# Mutating a helical minibinder against a YceI family protein

The target is a YceI family protein from Alphaproteobacteria. All binding outcomes here are predictions drawn from modeled structures of the complex, and nothing is measured.

Target sequence: MIRRAFVLSAASVSLMPSLARAADTVAGRFIAQKKTAKLAFVSAYETDKDKLVIVATEKAHAASKTPARDAEFGEFGSAVTISLAKPGGAVSQAQLAHADFPQNPITLNNVVKGVDVKFAGDRVEGRFTTNGAQSMFEGKPYAVTFDLDLQVNVQIRPKAA

Starting design: SEDPRVVIERWFRKFEQGLRANAELMLEHLSGAALEAAMEQKFAEFSNMLSSYIDFVNEQPQLSDEEKEAYIREIEEVYERSRERAYEEYRRRQ

Structure prediction before any mutation:
């Protein structure tokens, strides 16, 4: 079990009540067939030793105990879920749900890149990108791209009972 | 906080709709080796989603064993029937 350590960057100078933690943020583009999804909420959690899942969603998911699974089923609108390994930040898989298309997983294996991925205590920061458009049907009729900058505190979650 | 039966049934409907829509897209736009490759990939993705559904159902203490078995049987049947229909249409086109 990894002990959670708080990121104490500039929290005390932010003038915010939650001085012990930097905010969880996600910014960038998720586009499927010219439709742009705005991802505004992000969380991250350990799934196994040295394995993380980052969940970025259009609608808030903080109340969910199983955000990746719920996102896969379209409960939070558009979503990108990224599976990665510590310490190098290698991305093994990304699962995508876009609200303007069937809300089922679109899996991208070994094509998503982590760029400048850094782990500091219980926080992950980095850019995650398809590095251009990826097609789930050999370029037709459906292409996806995302390029996300995110900063997020890693949560410890108990395994499902 | 919702009744797990409501969640399960909503997921079942989304799963069935997505499976049907993706099979229709593949069969409409692809042929030959490209269609076969796309079918393998998409049914593998839905198989992973099916596994997630089954795990969730089995985790629900409020459900009886009979309810769990019925939900699991129903979604497995939808998956297999959709897969069989898609491959049957693929073979017909050869």
């Amino acid at each position: 079990m990894i002990r959670r350590a708080f990121v104490l960057s500039a929290a005390s100078v932010s003038l915010m009540p939650s001085l012990a933690r930097a905010a969880d943020t996600v910014a960038g583009r998720f586009i499927a067939q010219k439709k742009t999804a705005k991802l505004a909420f992000v969380s991250a959690y350990e799934t196994d030793k040295d394995k993380l899942v980052i969940v970025a969603t259009e609608k808030a998911h903080a109340a969910s105990k199983t955000p990746a699974r719920d996102a896969e089923f379209g409960e939070f609108g558009s979503a990108v879920t990224i599976s990665l390994a510590k310490p190098g930040g290698a991305v093994s898989q990304a699962q995508l749900a876009h609200a303007d298309f069937p809300q089922n997983p679109i899996t991208l294996n070994n094509v998503v890149k982590g760029v400048d991925v850094k782990f500091a205590g219980d926080r992950v920061e980095g850019r995650f990108t398809t590095n251009g458009a990826q097609s789930m049907f050999e370029g037709k009729p459906y292409a996806v791209t995302f390029d996300l900058d995110l900063q997020v505190n890693v949560q410890i979650r108990p395994k499902a009972a | 906080s919702e009744d797990p039966r409501v969640v399960i049934e909503r997921w079942f409907r989304k799963f069935e709709q997505g499976l049907r829509a993706n099979a229709e897209l593949m069969l409409e736009h692809l042929s030959g080796a490209a269609l076969e490759a796309a079918m393998e990939q998409k049914f593998a993705e839905f198989s992973n989603m099916l596994s997630s559904y089954i795990d969730f159902v089995n985790e629900q203490p409020q459900l009886s064993d009979e309810e769990k078995e019925a939900y699991i049987r129903e979604i497995e049947e939808v998956y297999e029937r959709s897969r069989e229909r898609a491959y049957e249409e693929y073979r017909r086109r050869q």

The 94-residue binder faces the target with its first two helices. Binder Trp11 and Met49 lie against target Phe73, while binder Arg10 and Glu59 form salt bridges with target Glu75 and Arg69, respectively. Binder Ala21, Lys42 and Phe46 follow the target's Pro102–Pro105 loop, and binder Met26, Leu30 and Ala38 gather around target Phe137.

Each variant mutates the incumbent, the best binder so far, and is compared with it.

## 1. L19T

Leu19, in helix 1, has no stable contact with the target. With L19T, the binder is predicted to bind less tightly, and the incumbent stays.

The variant finds no reliable docking position. Leucine may support the binder's own fold, which the smaller, polar threonine would do less well.

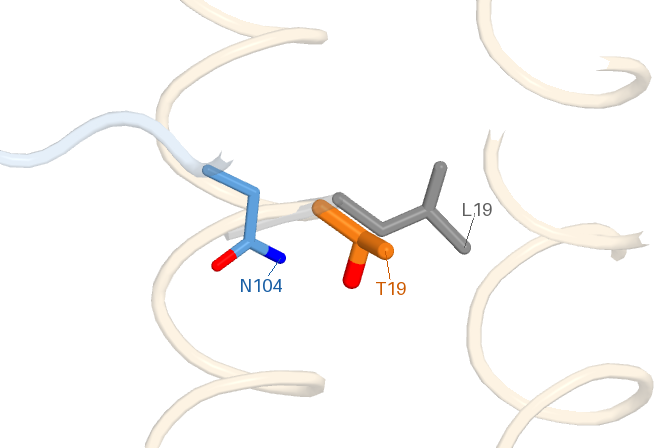
L19T near target Asn104, with the old side chain gray, the new one orange and target residues blue. The close-ups each come from a single predicted structure, whose polar contacts are dashed; the text goes by what most predictions agree on, which may be fewer bonds.

## 2. A34V+E76R

Ala34, in helix 2, grazes target Glu138, and Glu76, in helix 3, makes no lasting target contact. If the binder takes on A34V+E76R, its predicted engagement is greatly enhanced. Both mutations carry forward.

Neither position gains a contact, but binder Trp11 now reaches target Asp70, Ala21 meets target Gln103, and Asn22 hydrogen-bonds to that glutamine's backbone. The binder may be seated better, though neither mutation can be credited alone.

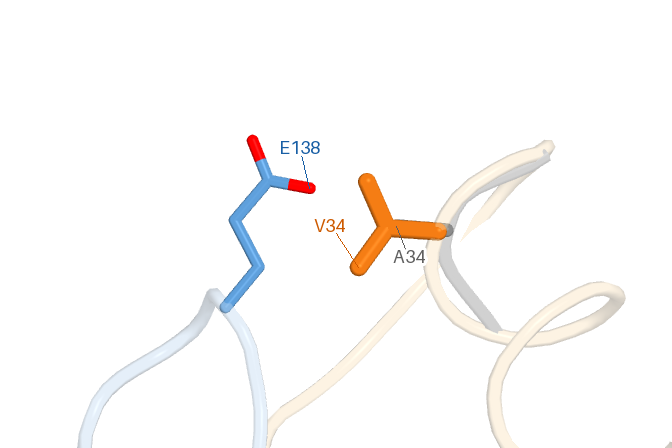
A34V beside target Glu138, with the old binder laid onto the new pose.

## 3. K14T

Lys14, in helix 1, only brushes target Phe73. For K14T, the computed verdict is favorable, and this variant becomes the incumbent.

Thr14 rests against the ring. Its short, methyl-bearing side chain probably suits an aromatic surface better than a long, charged lysine does.

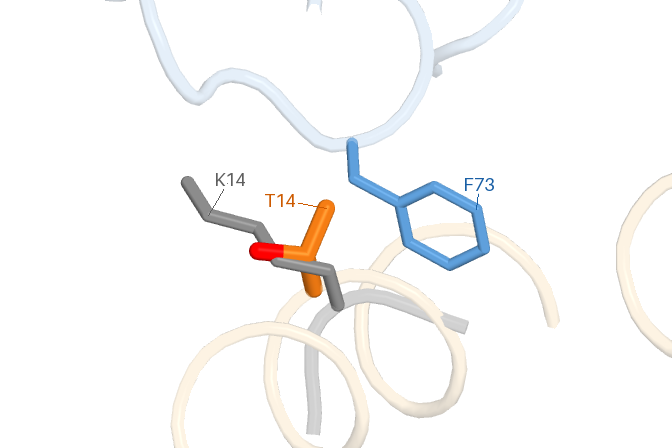
K14T beside target Phe73.

## 4. E45F

Glu45, in helix 2, lightly touches target Pro105 and Thr107. With E45F, the modeled binder holds the target far less tightly, so the mutation is dropped.

Phe45 contacts target Gln95 and Pro105, and binder Lys42 gains target Met136. However, binder Gln17 and Ala21 lose target Pro102, and Met49 loses target Pro105. The bulky ring may push the binder off this loop.

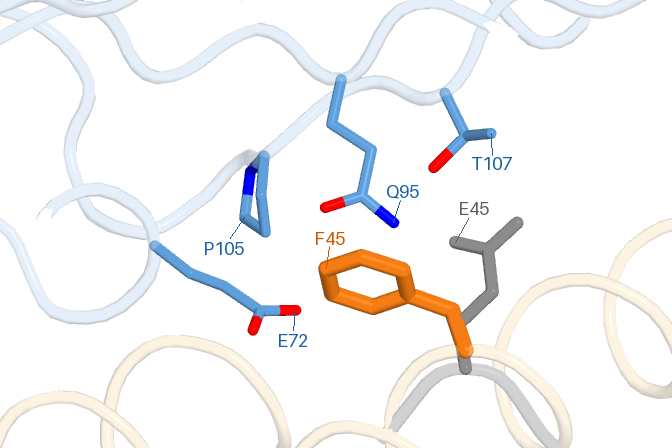
E45F with target Glu72, Gln95, Pro105 and Thr107.

## 5. A38P+E45Q

In helix 2, Ala38 sits against target Phe137, and Glu45 skims target Pro105 and Thr107. With A38P+E45Q, engagement is expected to be severely impaired. Neither is kept.

Pro38 still meets target Phe137 and Gln45 leans on Thr107, but binder Lys42 loses Phe137. Proline lacks the backbone NH that helices rely on, making it the likelier cause, though the pair is not separated.

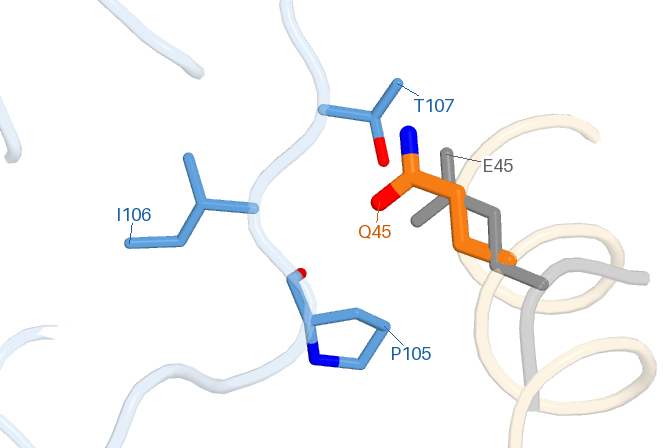
E45Q with target Pro105, Ile106 and Thr107.

## 6. W11R+F56Y

Trp11, in helix 1, covers target Arg69, Asp70 and Phe73 and hydrogen-bonds to Glu75. Phe56, in helix 2, lies along target Arg69. The predicted verdict on W11R+F56Y is neutral, and the incumbent stands.

Arg11 forms salt bridges with target Asp70 and Glu75 and still touches Phe73, while Tyr56 stays on target Arg69. Repulsion between the two arginines, and binder Gln17's loss of target Pro102, may offset the gains.

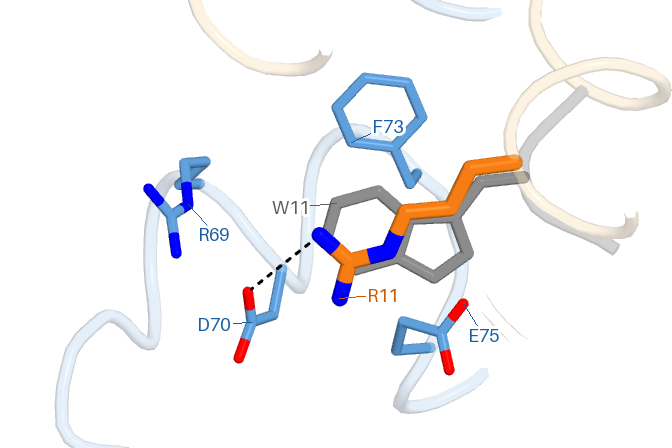
W11R among target Arg69, Asp70, Phe73 and Glu75.

## 7. F46Y

Phe46, in helix 2, rests on target Pro105. With F46Y, the binder is predicted to bind about as tightly, so phenylalanine stays.

Tyr46 keeps that contact and hydrogen-bonds to the backbone of target Asn104. The bond may only repay the cost of taking the hydroxyl out of water.

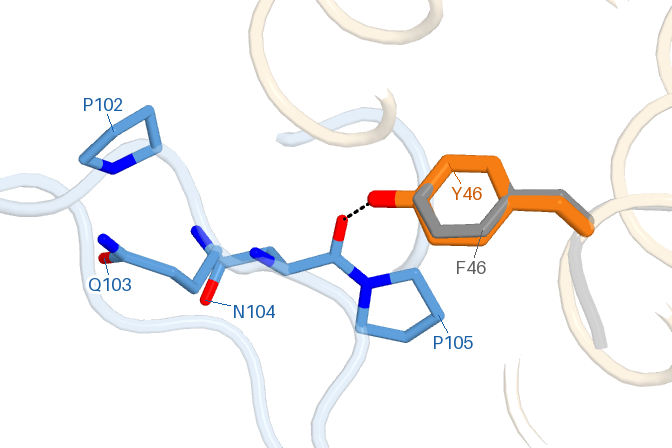
F46Y beside the target's Pro102–Pro105 loop.

## 8. F46S

Here the same Phe46, against target Pro105, becomes serine. With F46S, modeled engagement is preserved, and the incumbent is unchanged.

Ser46 and binder Asn22 hydrogen-bond to target Asn104, and binder Ser52 to target Glu72, while Lys42 loses its bond to the target's Pro105 backbone. Polar contacts seem able to replace the ring here.

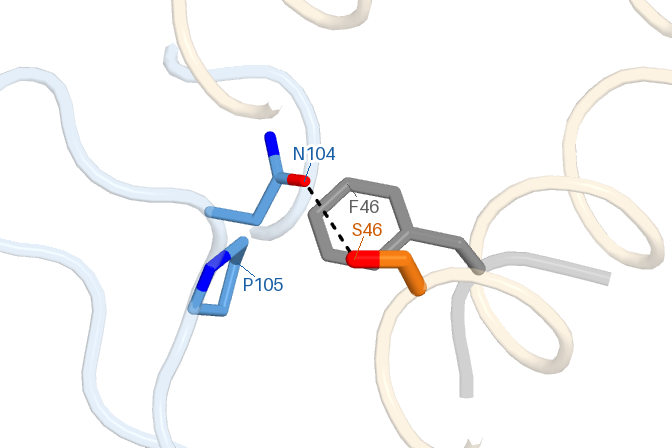
F46S with target Asn104 and Pro105.

## 9. R10K+F15L

In helix 1, Arg10 pairs with target Glu75, and Phe15 just reaches target Phe73. For R10K+F15L, the computed verdict is strongly unfavorable, and both are discarded.

Lys10 keeps the salt bridge, but Leu15 falls out of contact and binder Ala21 loses target Gln103. These small changes hardly explain the drop. Phe15 may brace the helices, or arginine may pair better than lysine.

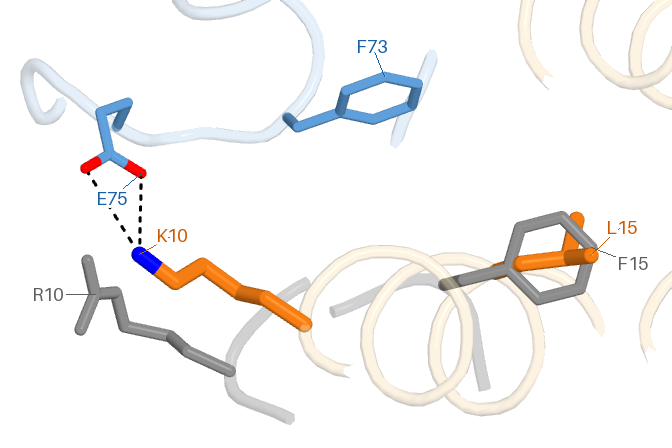
R10K+F15L with target Phe73 and Glu75.

## 10. Y53L

Tyr53, in helix 2, lies against target Phe73. With Y53L, predicted binding is about as tight, and tyrosine is retained.

Leu53 keeps the contact, and binder Ser52 joins it. Nonpolar surface appears to be enough here, without a ring.

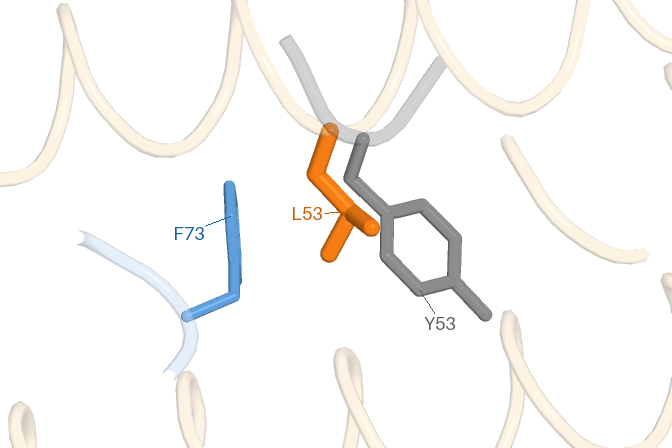
Y53L against target Phe73.

## 11. M49V+E59W

In helix 2, Met49 spans target Glu72, Phe73 and Pro105, and Glu59 forms a salt bridge with target Arg69. If the binder takes on M49V+E59W, its engagement is expected to be badly impaired. The incumbent stays.

No convincing bound arrangement emerges. Valine lacks methionine's reach and tryptophan cannot form the salt bridge, so either could be responsible.

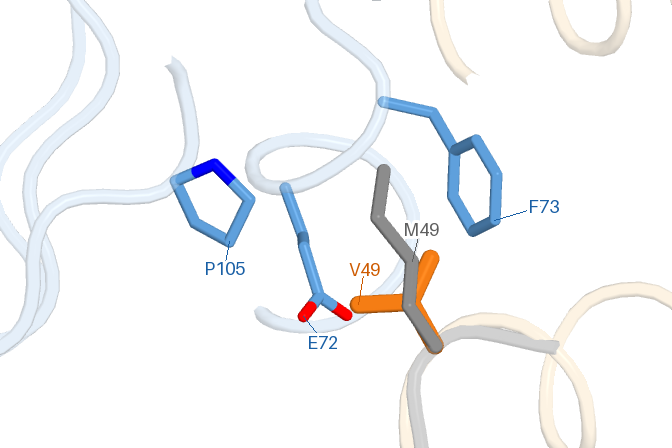
M49V with target Glu72, Phe73 and Pro105, the variant laid onto the earlier design's pose.

## 12. L30I

Leu30, in the loop after helix 1, contacts target Phe137 and Lys140. The modeled verdict on L30I is neutral, so leucine remains.

Ile30 keeps only target Phe137, which suggests that covering the ring matters more than reaching the lysine.

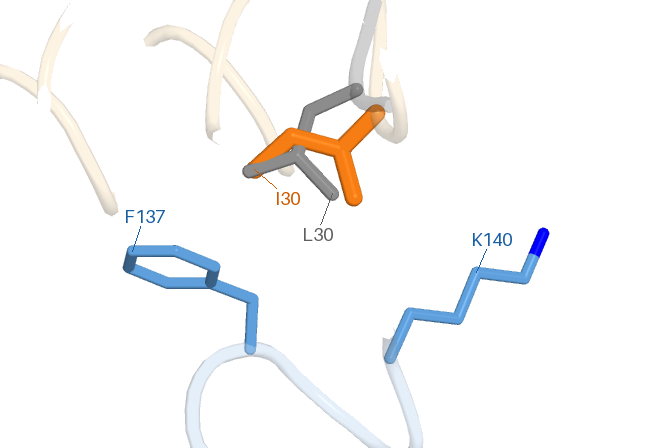
L30I with target Phe137 and Lys140.

## 13. L25M

Leu25, in helix 1, nestles against target Gln103, Phe137 and Tyr142. With L25M, the binder is predicted to hold about as tightly, and the mutation is not adopted.

Met25 keeps these partners and adds target Met136, while binder Gln17 loses target Pro102. Either hydrophobic side chain seems to fill the space adequately.

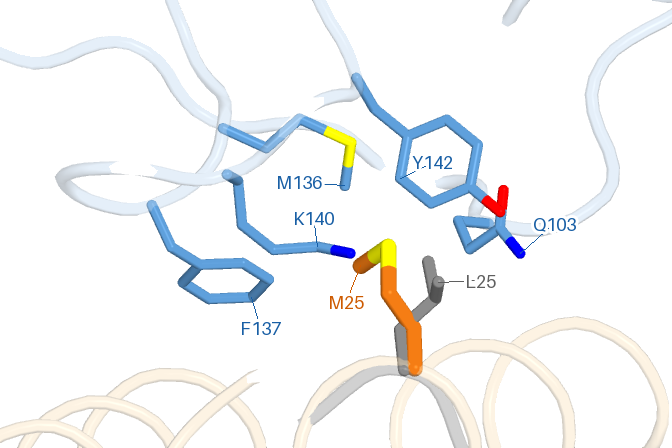
L25M among target Gln103, Met136, Phe137, Lys140 and Tyr142.

## 14. E45V+Y53F

Glu45 grazes target Pro105 and Thr107, and Tyr53 meets target Phe73. With E45V+Y53F, computed engagement is preserved, and the incumbent holds.

Both new residues repeat the old contacts, and binder Leu25 gains target Met136. The charge at 45 and the hydroxyl at 53 look dispensable. Valine's fit supports bulk as the problem with Phe45.

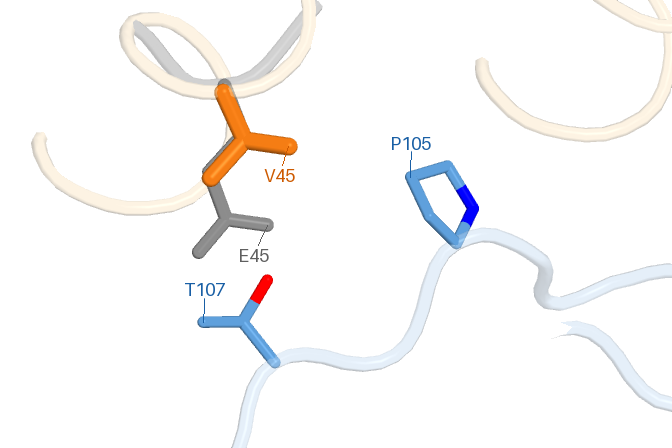
E45V near target Pro105 and Thr107.

## 15. W11R+G18Y

In helix 1, Trp11 contacts target Arg69, Asp70, Phe73 and Glu75, while Gly18 scarcely reaches target Pro102 and Asn104. For W11R+G18Y, the predicted verdict is favorable. Both mutations enter the incumbent.

Arg11 again pairs with target Asp70 and Glu75, close to Arg69, and Tyr18 lies against target Pro102 and Asn104. Binder Asn22 hydrogen-bonds to the Asn104 backbone, and Ser52 to target Glu72. Binder Glu2 also leaves the like charge of target Glu75.

Since W11R+F56Y was neutral, Tyr18 may be filling a gap left by glycine, but no variant tests it alone.

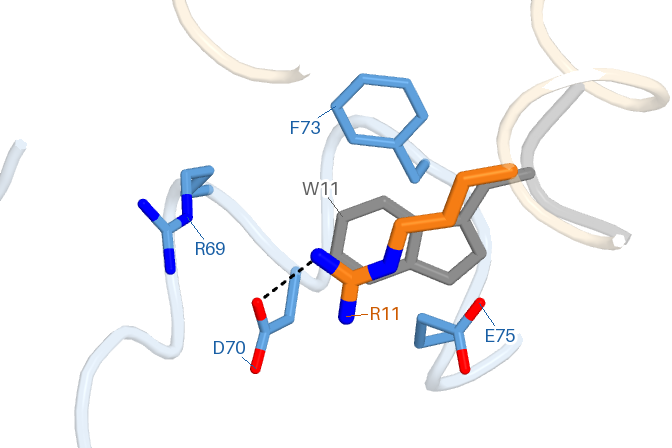
W11R with target Arg69, Asp70, Phe73 and Glu75.

## 16. H29D+Q41S

His29, in helix 1, brushes target Lys140, and Gln41, in helix 2, brushes target Thr107. With H29D+Q41S, predicted binding is essentially unchanged, and neither is kept.

Asp29 forms no salt bridge with the lysine, and Ser41 loses contact. Binder Glu45 gains a hydrogen bond to target Thr107, and Glu59 reaches target Ala161. Both mutated positions seem peripheral.

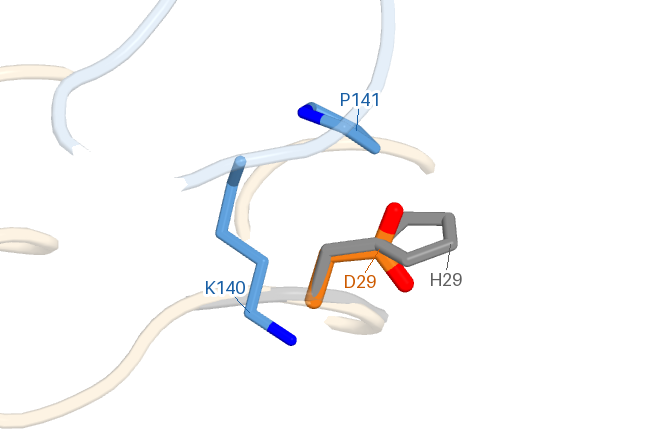
H29D near target Lys140 and Pro141.

## 17. D55S

Asp55, in helix 2, has only glancing contact with target Arg69 and Ala161. If the binder takes on D55S, its engagement is expected to be preserved. Aspartate stays.

Ser55 still skims target Arg69. The lost charge probably matters little because binder Glu59 supplies the salt bridge.

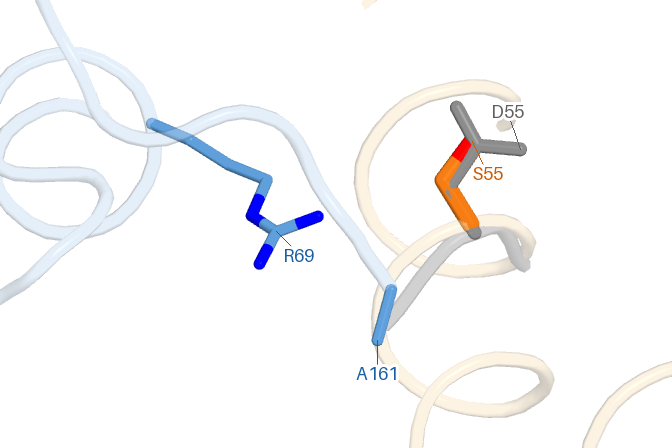
D55S near target Arg69 and Ala161.

## The resulting design

The best design is variant 15, which carries W11R+K14T+G18Y+A34V+E76R. It is predicted to bind far better than the start, with a confidently modeled interface.

Final design: SEDPRVVIERRFRTFEQYLRANAELMLEHLSGAVLEAAMEQKFAEFSNMLSSYIDFVNEQPQLSDEEKEAYIREIREVYERSRERAYEEYRRRQ

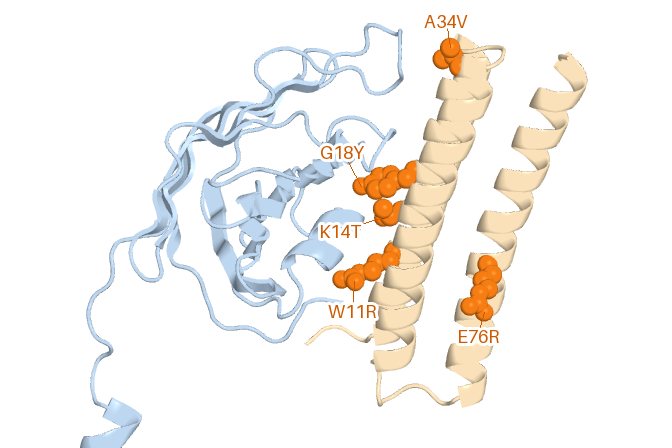
The final complex, with the target pale blue, the binder pale orange and side chains that differ from the start as orange spheres.

## What the target wants

The predictions favor nonpolar cover for both target phenylalanines. Phe73 takes a compact threonine at binder position 14, methionine at 49, and an aromatic residue or leucine at 53. Phe137 takes hydrophobic residues at binder positions 25, 26 and 30, with Ala38 and Lys42 alongside.

Along the target's Pro102–Pro105 loop, the favored design places Tyr18 and a small Ala21, with backbone hydrogen bonds from Asn22 and Lys42. Binder position 46 accepts an aromatic residue or serine.

The design also matches charges: binder Arg10 and Arg11 face target Glu75, Arg11 reaches target Asp70, and binder Glu59 faces target Arg69. Val34 and Arg76 are favored as a pair, though they make little direct contact.

The predictions argue against a bulky ring at binder position 45 and threonine in place of Leu19. They also disfavor A38P+E45Q, R10K+F15L and M49V+E59W, where the individual contributions remain unresolved.